The target was a bacterial antibiotic biosynthesis monooxygenase, and the binder was an antibody Fv. The site combined a helical face, the strands beside it and a loop carrying a glutamate.

Target sequence: MSGEYVKKSYYAVIFTSTRNEEDEGYAEMAEEMEQLARQQEGFISMDTAQGPTNITVCYWTSLEAISAWKHQVRHRQAQKLGKSKWYRDYSVKVCRVEKDYSFRFEK

Starting Fv: VH: EVQLVQSGAEVKKPGSSVKVSCKASGGTSILYSISWVRQAPGQGLEWMGGIIPIFDTINYAQKFQGRVTITADESTSTAYMELSSLRSEDTAVYYCARFNFDDDDDDEDAHSWGQGTLVTVSS VL: NFMLTQPHSVSESPGKTVTISCTRSSGRIDNGLVYWYQQRPGSAPTTVIYRDDERLSGVPDRFSGSIDSSSNSASLTISGLKTEDEADYYCQSFDVSLDTYVFGGGTKLTVL

All structures and binding effects described here were computed, not measured. Numbering is sequential along each chain. Binder residues are marked VH or VL, and unmarked residues belong to the target.

At the start, VH covered the target's Tyr11, Leu63 and Arg96 and reached Lys70. VL lay against Glu41 and ran along the helix from Glu64 to His71, with salt bridges out to Lys8 and Arg76. Each mutant was made from the incumbent, the best design so far, and compared with it.

The first mutant was VL Asp30→Phe + VL Asn31→Asp. The original aspartate grazed Gln40, and the asparagine rested against Glu41. When the pair was introduced, predicted binding held about steady, and the starting design stayed. The phenylalanine found no lasting partner, and the new aspartate put a negative charge beside Glu41. Two salt bridges disappeared elsewhere, perhaps offset by new contacts with Ala65 and the Gln39 backbone.

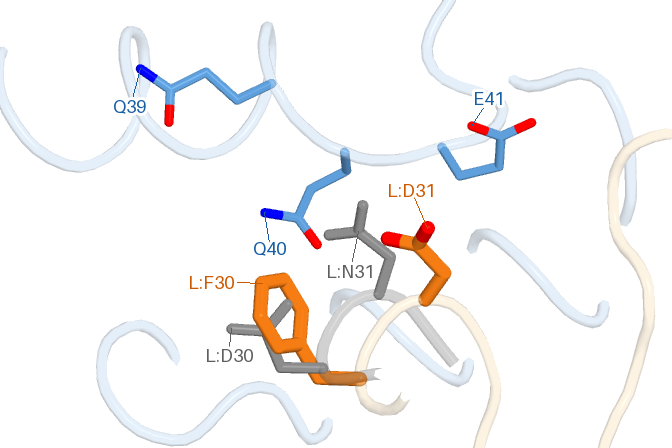
VL Asn31→Asp and VL Asp30→Phe, with old side chains gray, new ones orange and the target's Gln39, Gln40 and Glu41 blue. Here and below, any dashes link polar atoms that lie close in one sampled model; the text goes by what most predictions agree on, which may be fewer bonds.

Next came VL Asp30→Tyr + VL Val96→His + VL Asp99→Tyr. The old residues, respectively, brushed Gln40, leaned on Glu41 and formed a salt bridge with Lys8. The prediction flagged a loss of affinity. No reliable pose emerged, so the cause is uncertain, though tyrosine could not have supplied the charge that paired with Lys8.

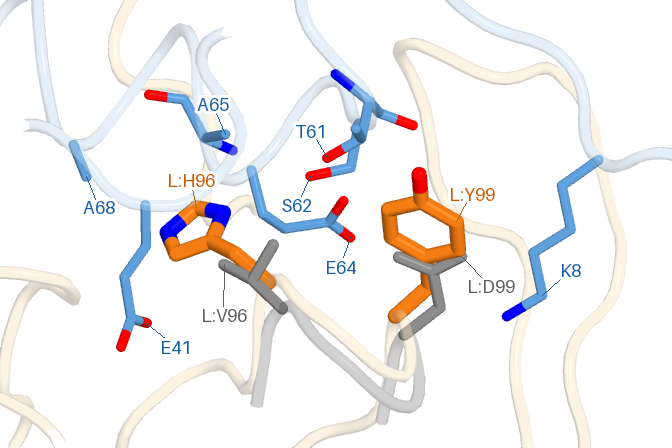
VL Val96→His and VL Asp99→Tyr, overlaid on the incumbent's pose near Lys8, Glu41 and Ser62.

VH Asp56→Glu + VL Asp99→Glu lengthened two acidic side chains by one carbon each. The first had only skimmed Arg96, while the second paired with Lys8. This mutant was predicted to bind far better and became the incumbent. Both glutamates kept those contacts, VH Leu31 settled against Leu63 and Val94, and VL Arg24 lost its salt bridge to Glu41. The added hydrophobic packing may explain the gain, but neither substitution can be credited alone.

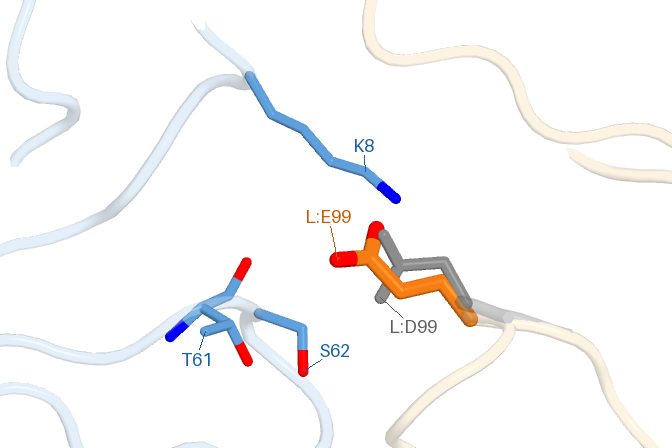
VL Asp99→Glu beside Lys8, Thr61 and Ser62.

VL Leu33→Phe + VL Tyr101→Phe changed a leucine seated on Ser67, Ala68 and His71 and a tyrosine hydrogen-bonded to Glu64. The binder bearing them fell far short of the incumbent in predicted binding and could not be placed with confidence. Removing the hydroxyl ruled out that hydrogen bond, and a rigid ring may have fitted the helix less well than leucine.

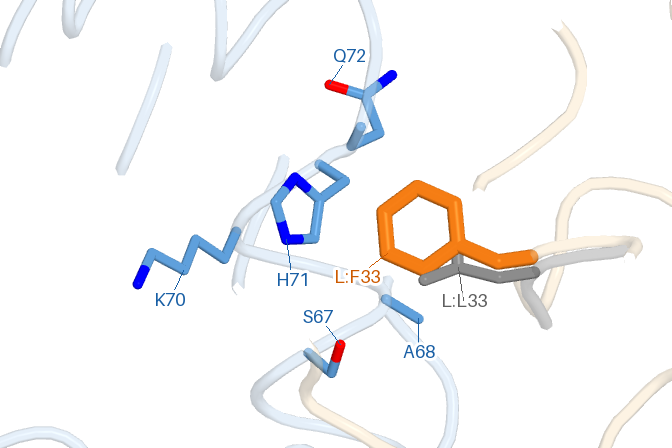
VL Leu33→Phe, overlaid on the incumbent's pose near Ser67, Ala68 and His71.

VH Phe99→Ile + VH Glu108→Gly altered two CDR-H3 residues, neither in steady contact with the target. According to the prediction, the mutant bound better, and it became the incumbent. The new residues made no steady contact either, and VL Glu54 lost its salt bridge to Arg76, so the contacts do not explain the gain. An effect on loop shape is one possibility.

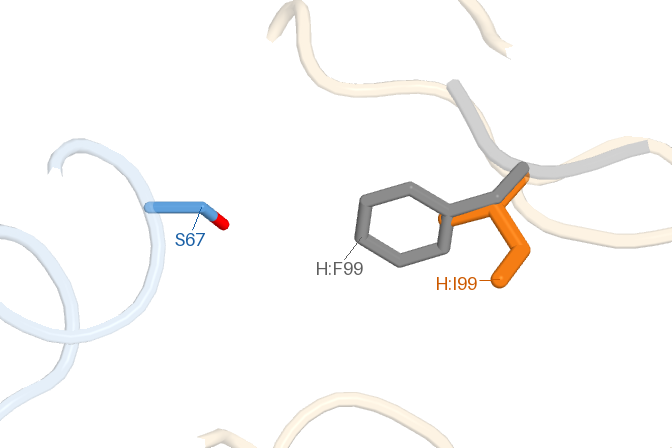
VH Phe99→Ile with the target's Ser67.

In VH Leu31→Phe + VL Asp53→Trp + VL Ser97→Lys, the leucine had touched Val94, the aspartate had paired with Arg76 and the serine had grazed Glu41. With these substitutions, predicted binding declined. The phenylalanine lost hold of the target, the tryptophan lay against Val73, and the lysine hardly reached Glu41. The Val73 contact and a restored bridge from VL Arg24 to Glu41 apparently did not repay the losses.

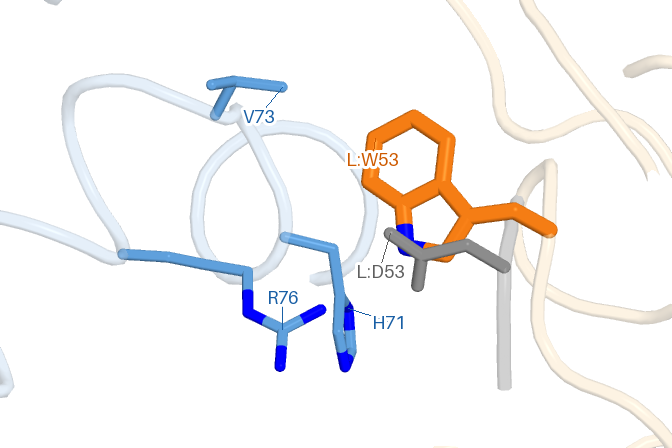
VL Asp53→Trp near His71, Val73 and Arg76.

VH Ile52→Leu + VH Asp103→Ser replaced an isoleucine resting on Leu63 and an aspartate salt-bridged to Lys70. The pair was flagged for a large loss of predicted affinity, with no dependable pose. Losing the charge opposite Lys70 is a plausible cause, although leucine's different branching could also have mattered.

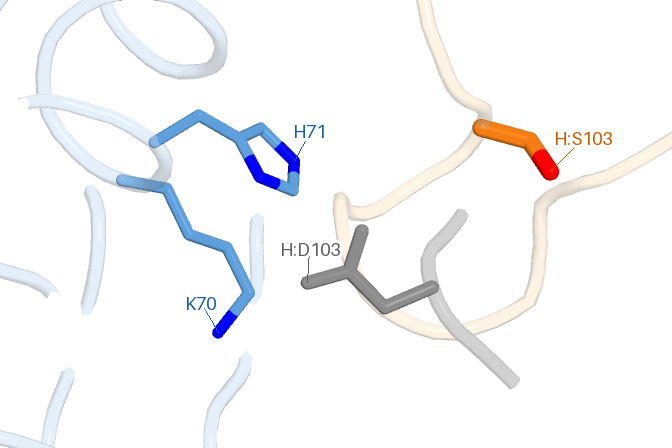
VH Asp103→Ser, overlaid on the incumbent's pose beside Lys70 and His71.

VL Gly32→Asp + VL Val96→Tyr enlarged a glycine that skimmed Ala68 and a valine that met Glu41. For this mutant, the modelled interface bound worse. The tyrosine reached both Glu41 and Ala65, while the aspartate found no steady partner. Elsewhere, VH Phe55 left Leu63, VL Asn31 lost its hydrogen bond to Glu41, and Arg76 switched from VL Asp53 to VL Glu54. The added bulk may have shifted the whole Fv.

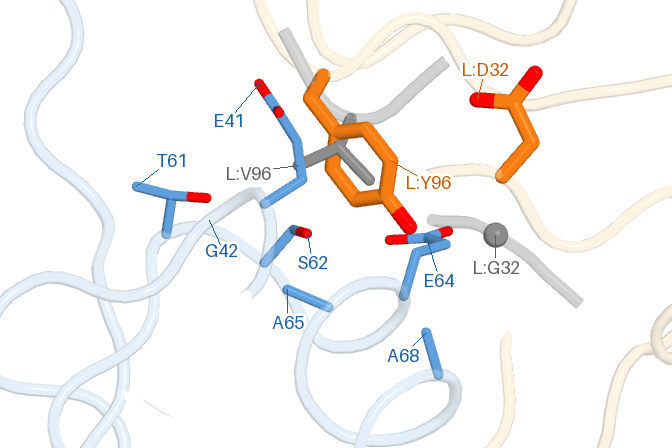
VL Val96→Tyr and VL Gly32→Asp near Glu41, Ala65 and Ala68.

The next mutant was VH Phe55→Gln + VL Phe94→Lys + VL Val96→Thr. The VH ring sat among Tyr11, Leu63 and Arg96, the VL ring covered Ser62 and Glu64, and the valine touched Glu41. This binder underperformed the incumbent by a wide predicted margin, and its pose was unresolved. Making three nonpolar side chains polar probably removed too much packing, though their shares cannot be separated.

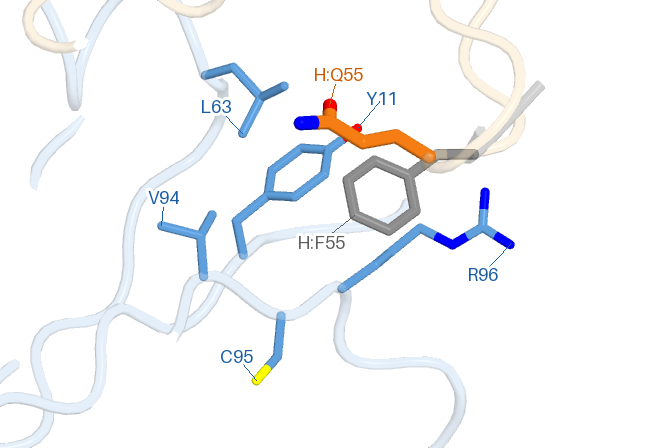
VH Phe55→Gln, overlaid on the incumbent's pose among Tyr11, Leu63 and Arg96.

VL Val96→Leu + VL Tyr101→His changed the valine on Glu41 and the tyrosine that lay against Glu64 and hydrogen-bonded to it. According to the prediction, the mutant bound worse than the incumbent. Leucine spread across Glu41, Glu64 and Ala65, but the shorter histidine scarcely reached Glu64. The extra packing seems not to have replaced the tyrosine's hold on that glutamate.

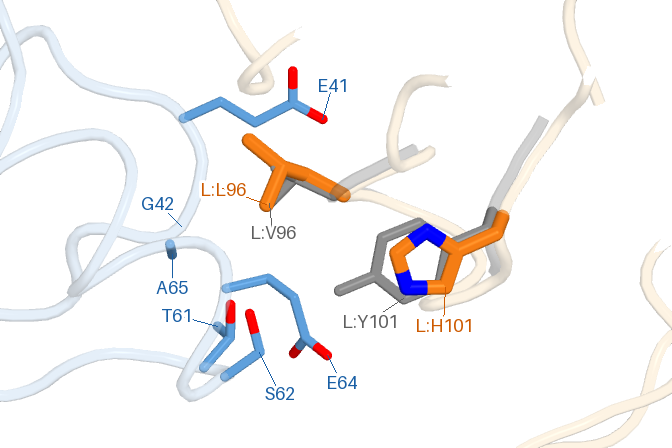
VL Val96→Leu and VL Tyr101→His beside Glu41, Glu64 and Ala65.

VH Glu56→Asp + VL Gly32→Ile + VL Phe94→Leu altered two residues in faint contact with Arg96 and Ala68, respectively, and the ring over Ser62 and Glu64. When they went in, predicted binding dropped sharply. The aspartate had no steady contact, the isoleucine only brushed Glu41 and Ala68, and the leucine kept Glu64 alone. VL Tyr101 came away from Glu64, and VL Asn31 lost its hydrogen bond to Glu41. These losses probably outweighed new polar contacts made by VL Val96 and VL Arg24.

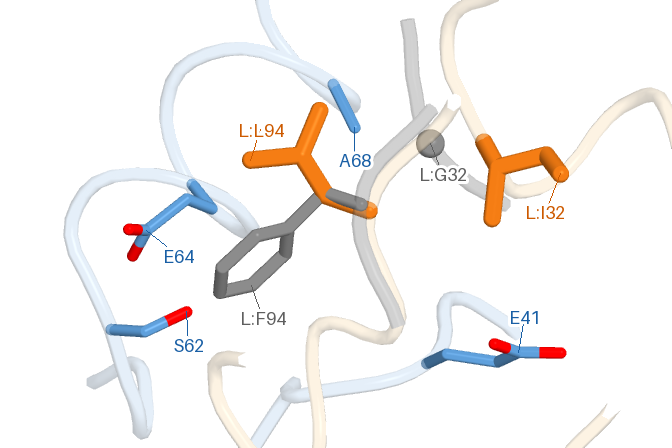
VL Phe94→Leu and VL Gly32→Ile with Glu41, Ser62, Glu64 and Ala68.

In VH Ile52→Val + VL Leu56→Pro + VL Ser97→Arg, the isoleucine had rested on Leu63, the leucine had no regular partner and the serine had grazed Glu41. The prediction flagged a gain in affinity, and this mutant became the incumbent. Valine, branched at the same carbon as isoleucine, kept the Leu63 contact. The proline made no steady contact and the arginine only skimmed Glu41, leaving the gain without an evident cause.

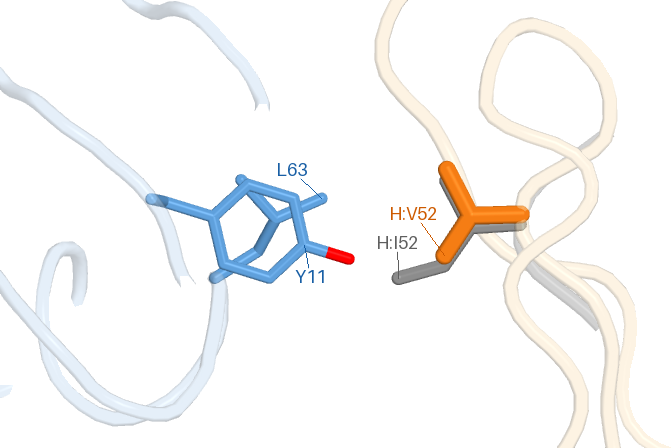
VH Ile52→Val beside Tyr11 and Leu63.

Of the residues changed in VH Ile30→Arg + VH Leu31→Phe + VH Ile99→Leu, only VH Leu31 had steadily touched the target, at Leu63 and Val94. For this mutant, computed binding was weaker. The phenylalanine kept both partners and the other two positions gained none, so the contacts offer no explanation.

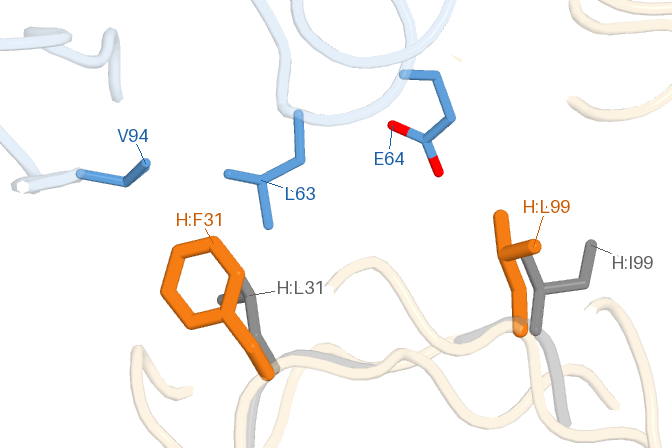
VH Leu31→Phe and VH Ile99→Leu with Leu63, Glu64 and Val94.

VL Asn31→Lys + VL Glu99→Asn replaced the asparagine hydrogen-bonded to Glu41 and a glutamate that by then only brushed Thr61 and Ser62. The binder bearing them trailed far behind the incumbent in predicted affinity. The lysine still lay against Glu41, but it bonded to the Gln39 backbone and formed no salt bridge. The new asparagine made only glancing contacts. A short amide may suit Glu41 better than a long cation, though removing a negative charge near Lys8 could also have hurt.

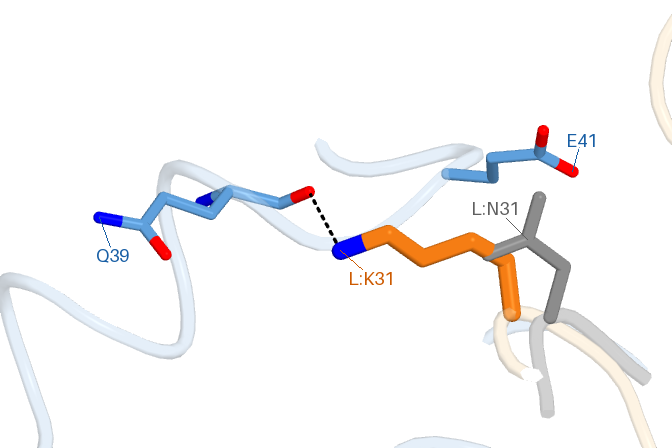
VL Asn31→Lys beside Gln39 and Glu41.

VH Thr57→Tyr + VH Phe101→Gln changed a threonine hydrogen-bonded to Tyr11 and a ring lying on Leu63 and Glu64. According to the prediction, the mutant bound far worse. The tyrosine barely met Tyr11, and the glutamine retained only Leu63. Tyrosine carries its hydroxyl much farther from the backbone than threonine does, which probably cost the hydrogen bond, while glutamine offered less nonpolar surface than the old ring.

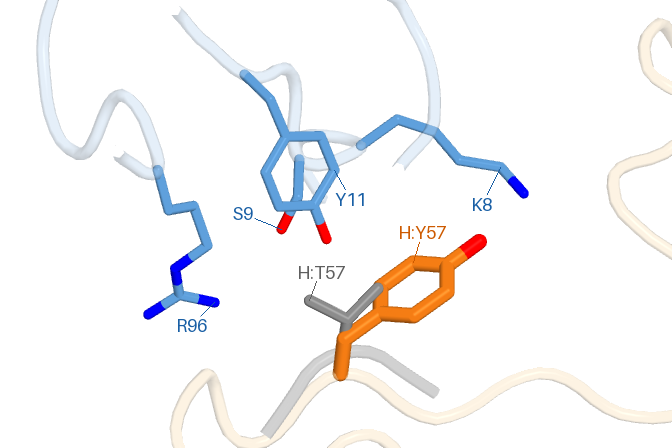
VH Thr57→Tyr near Ser9, Tyr11 and Arg96.

VH Leu31→Phe + VL Asn31→Lys + VL Arg97→Ser replaced the leucine on Leu63 and Val94, the asparagine bonded to Glu41 and the arginine at that glutamate's edge. When these were introduced, predicted binding fell steeply. The phenylalanine held only Val94, the lysine again bonded to the Gln39 backbone, and the serine had no steady partner. Both mutants carrying this lysine lost the Glu41 hydrogen bond, which suggests that it mattered, although neither tested it alone.

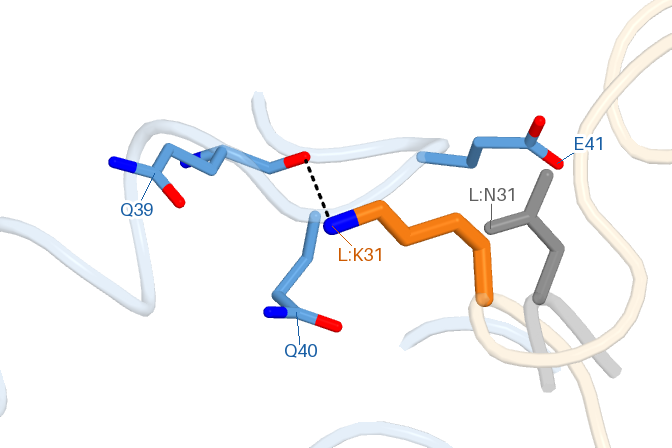
VL Asn31→Lys with Gln39, Gln40 and Glu41.

VH Leu31→Trp + VH Thr57→Tyr put large aromatics in place of the leucine spanning Leu63 and Val94 and the threonine bonded to Tyr11. This binder was predicted to do far worse than the incumbent. Tryptophan touched Val94 but missed Leu63, and tyrosine again failed to bond to Tyr11. Both side chains may have been too large to reproduce the earlier fit.

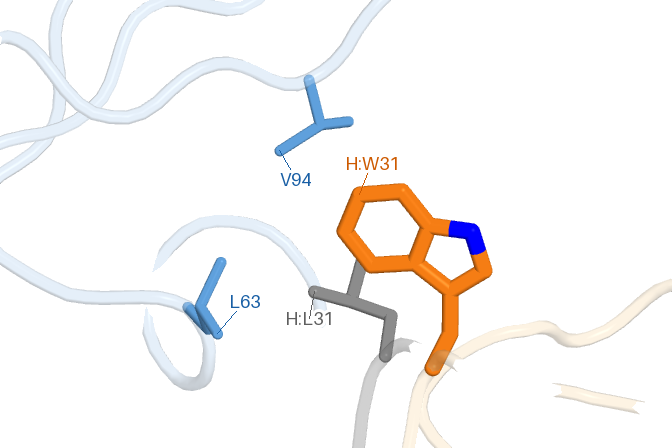
VH Leu31→Trp beside Leu63 and Val94.

The best design overall therefore carried three sets of substitutions: VH Asp56→Glu + VL Asp99→Glu, then VH Phe99→Ile + VH Glu108→Gly, and finally VH Ile52→Val + VL Leu56→Pro + VL Ser97→Arg. It was predicted to bind far better than the start, with a confidently modelled interface.

Final Fv: VH: EVQLVQSGAEVKKPGSSVKVSCKASGGTSILYSISWVRQAPGQGLEWMGGIVPIFETINYAQKFQGRVTITADESTSTAYMELSSLRSEDTAVYYCARINFDDDDDDGDAHSWGQGTLVTVSS VL: NFMLTQPHSVSESPGKTVTISCTRSSGRIDNGLVYWYQQRPGSAPTTVIYRDDERPSGVPDRFSGSIDSSSNSASLTISGLKTEDEADYYCQSFDVRLETYVFGGGTKLTVL

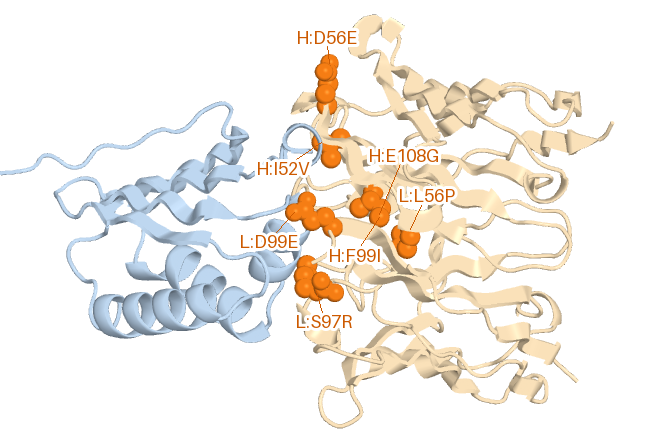
The final complex, with the target pale blue, the binder pale orange and side chains that differ from the start as orange spheres.

Against this target, the predictions favored nonpolar cover for Leu63 and the neighboring strands: leucine at VH 31, a small branched residue at VH 52, and phenylalanine at VH 55 and VH 101. Leucine at VL 33 and phenylalanine at VL 94 extended that cover along the helix, and a compact valine at VL 96 met Glu41. They also favored polar groups of suitable reach: threonine at VH 57 for Tyr11, asparagine at VL 31 for Glu41, tyrosine at VL 101 for Glu64, and acidic residues at VH 103 and VL 99, near Lys70 and Lys8.

Because every mutant combined substitutions, these preferences are inferences. The predictions generally disfavored mutants that put aromatics at VH 31, VH 57 or VL 96, enlarged VL Gly32, made the interface phenylalanines polar, or gave up the hydrogen bonds to Tyr11, Glu41 and Glu64. The predicted gains came from conservative substitutions at contact positions and from changes at or beyond the rim, with the central contacts left intact.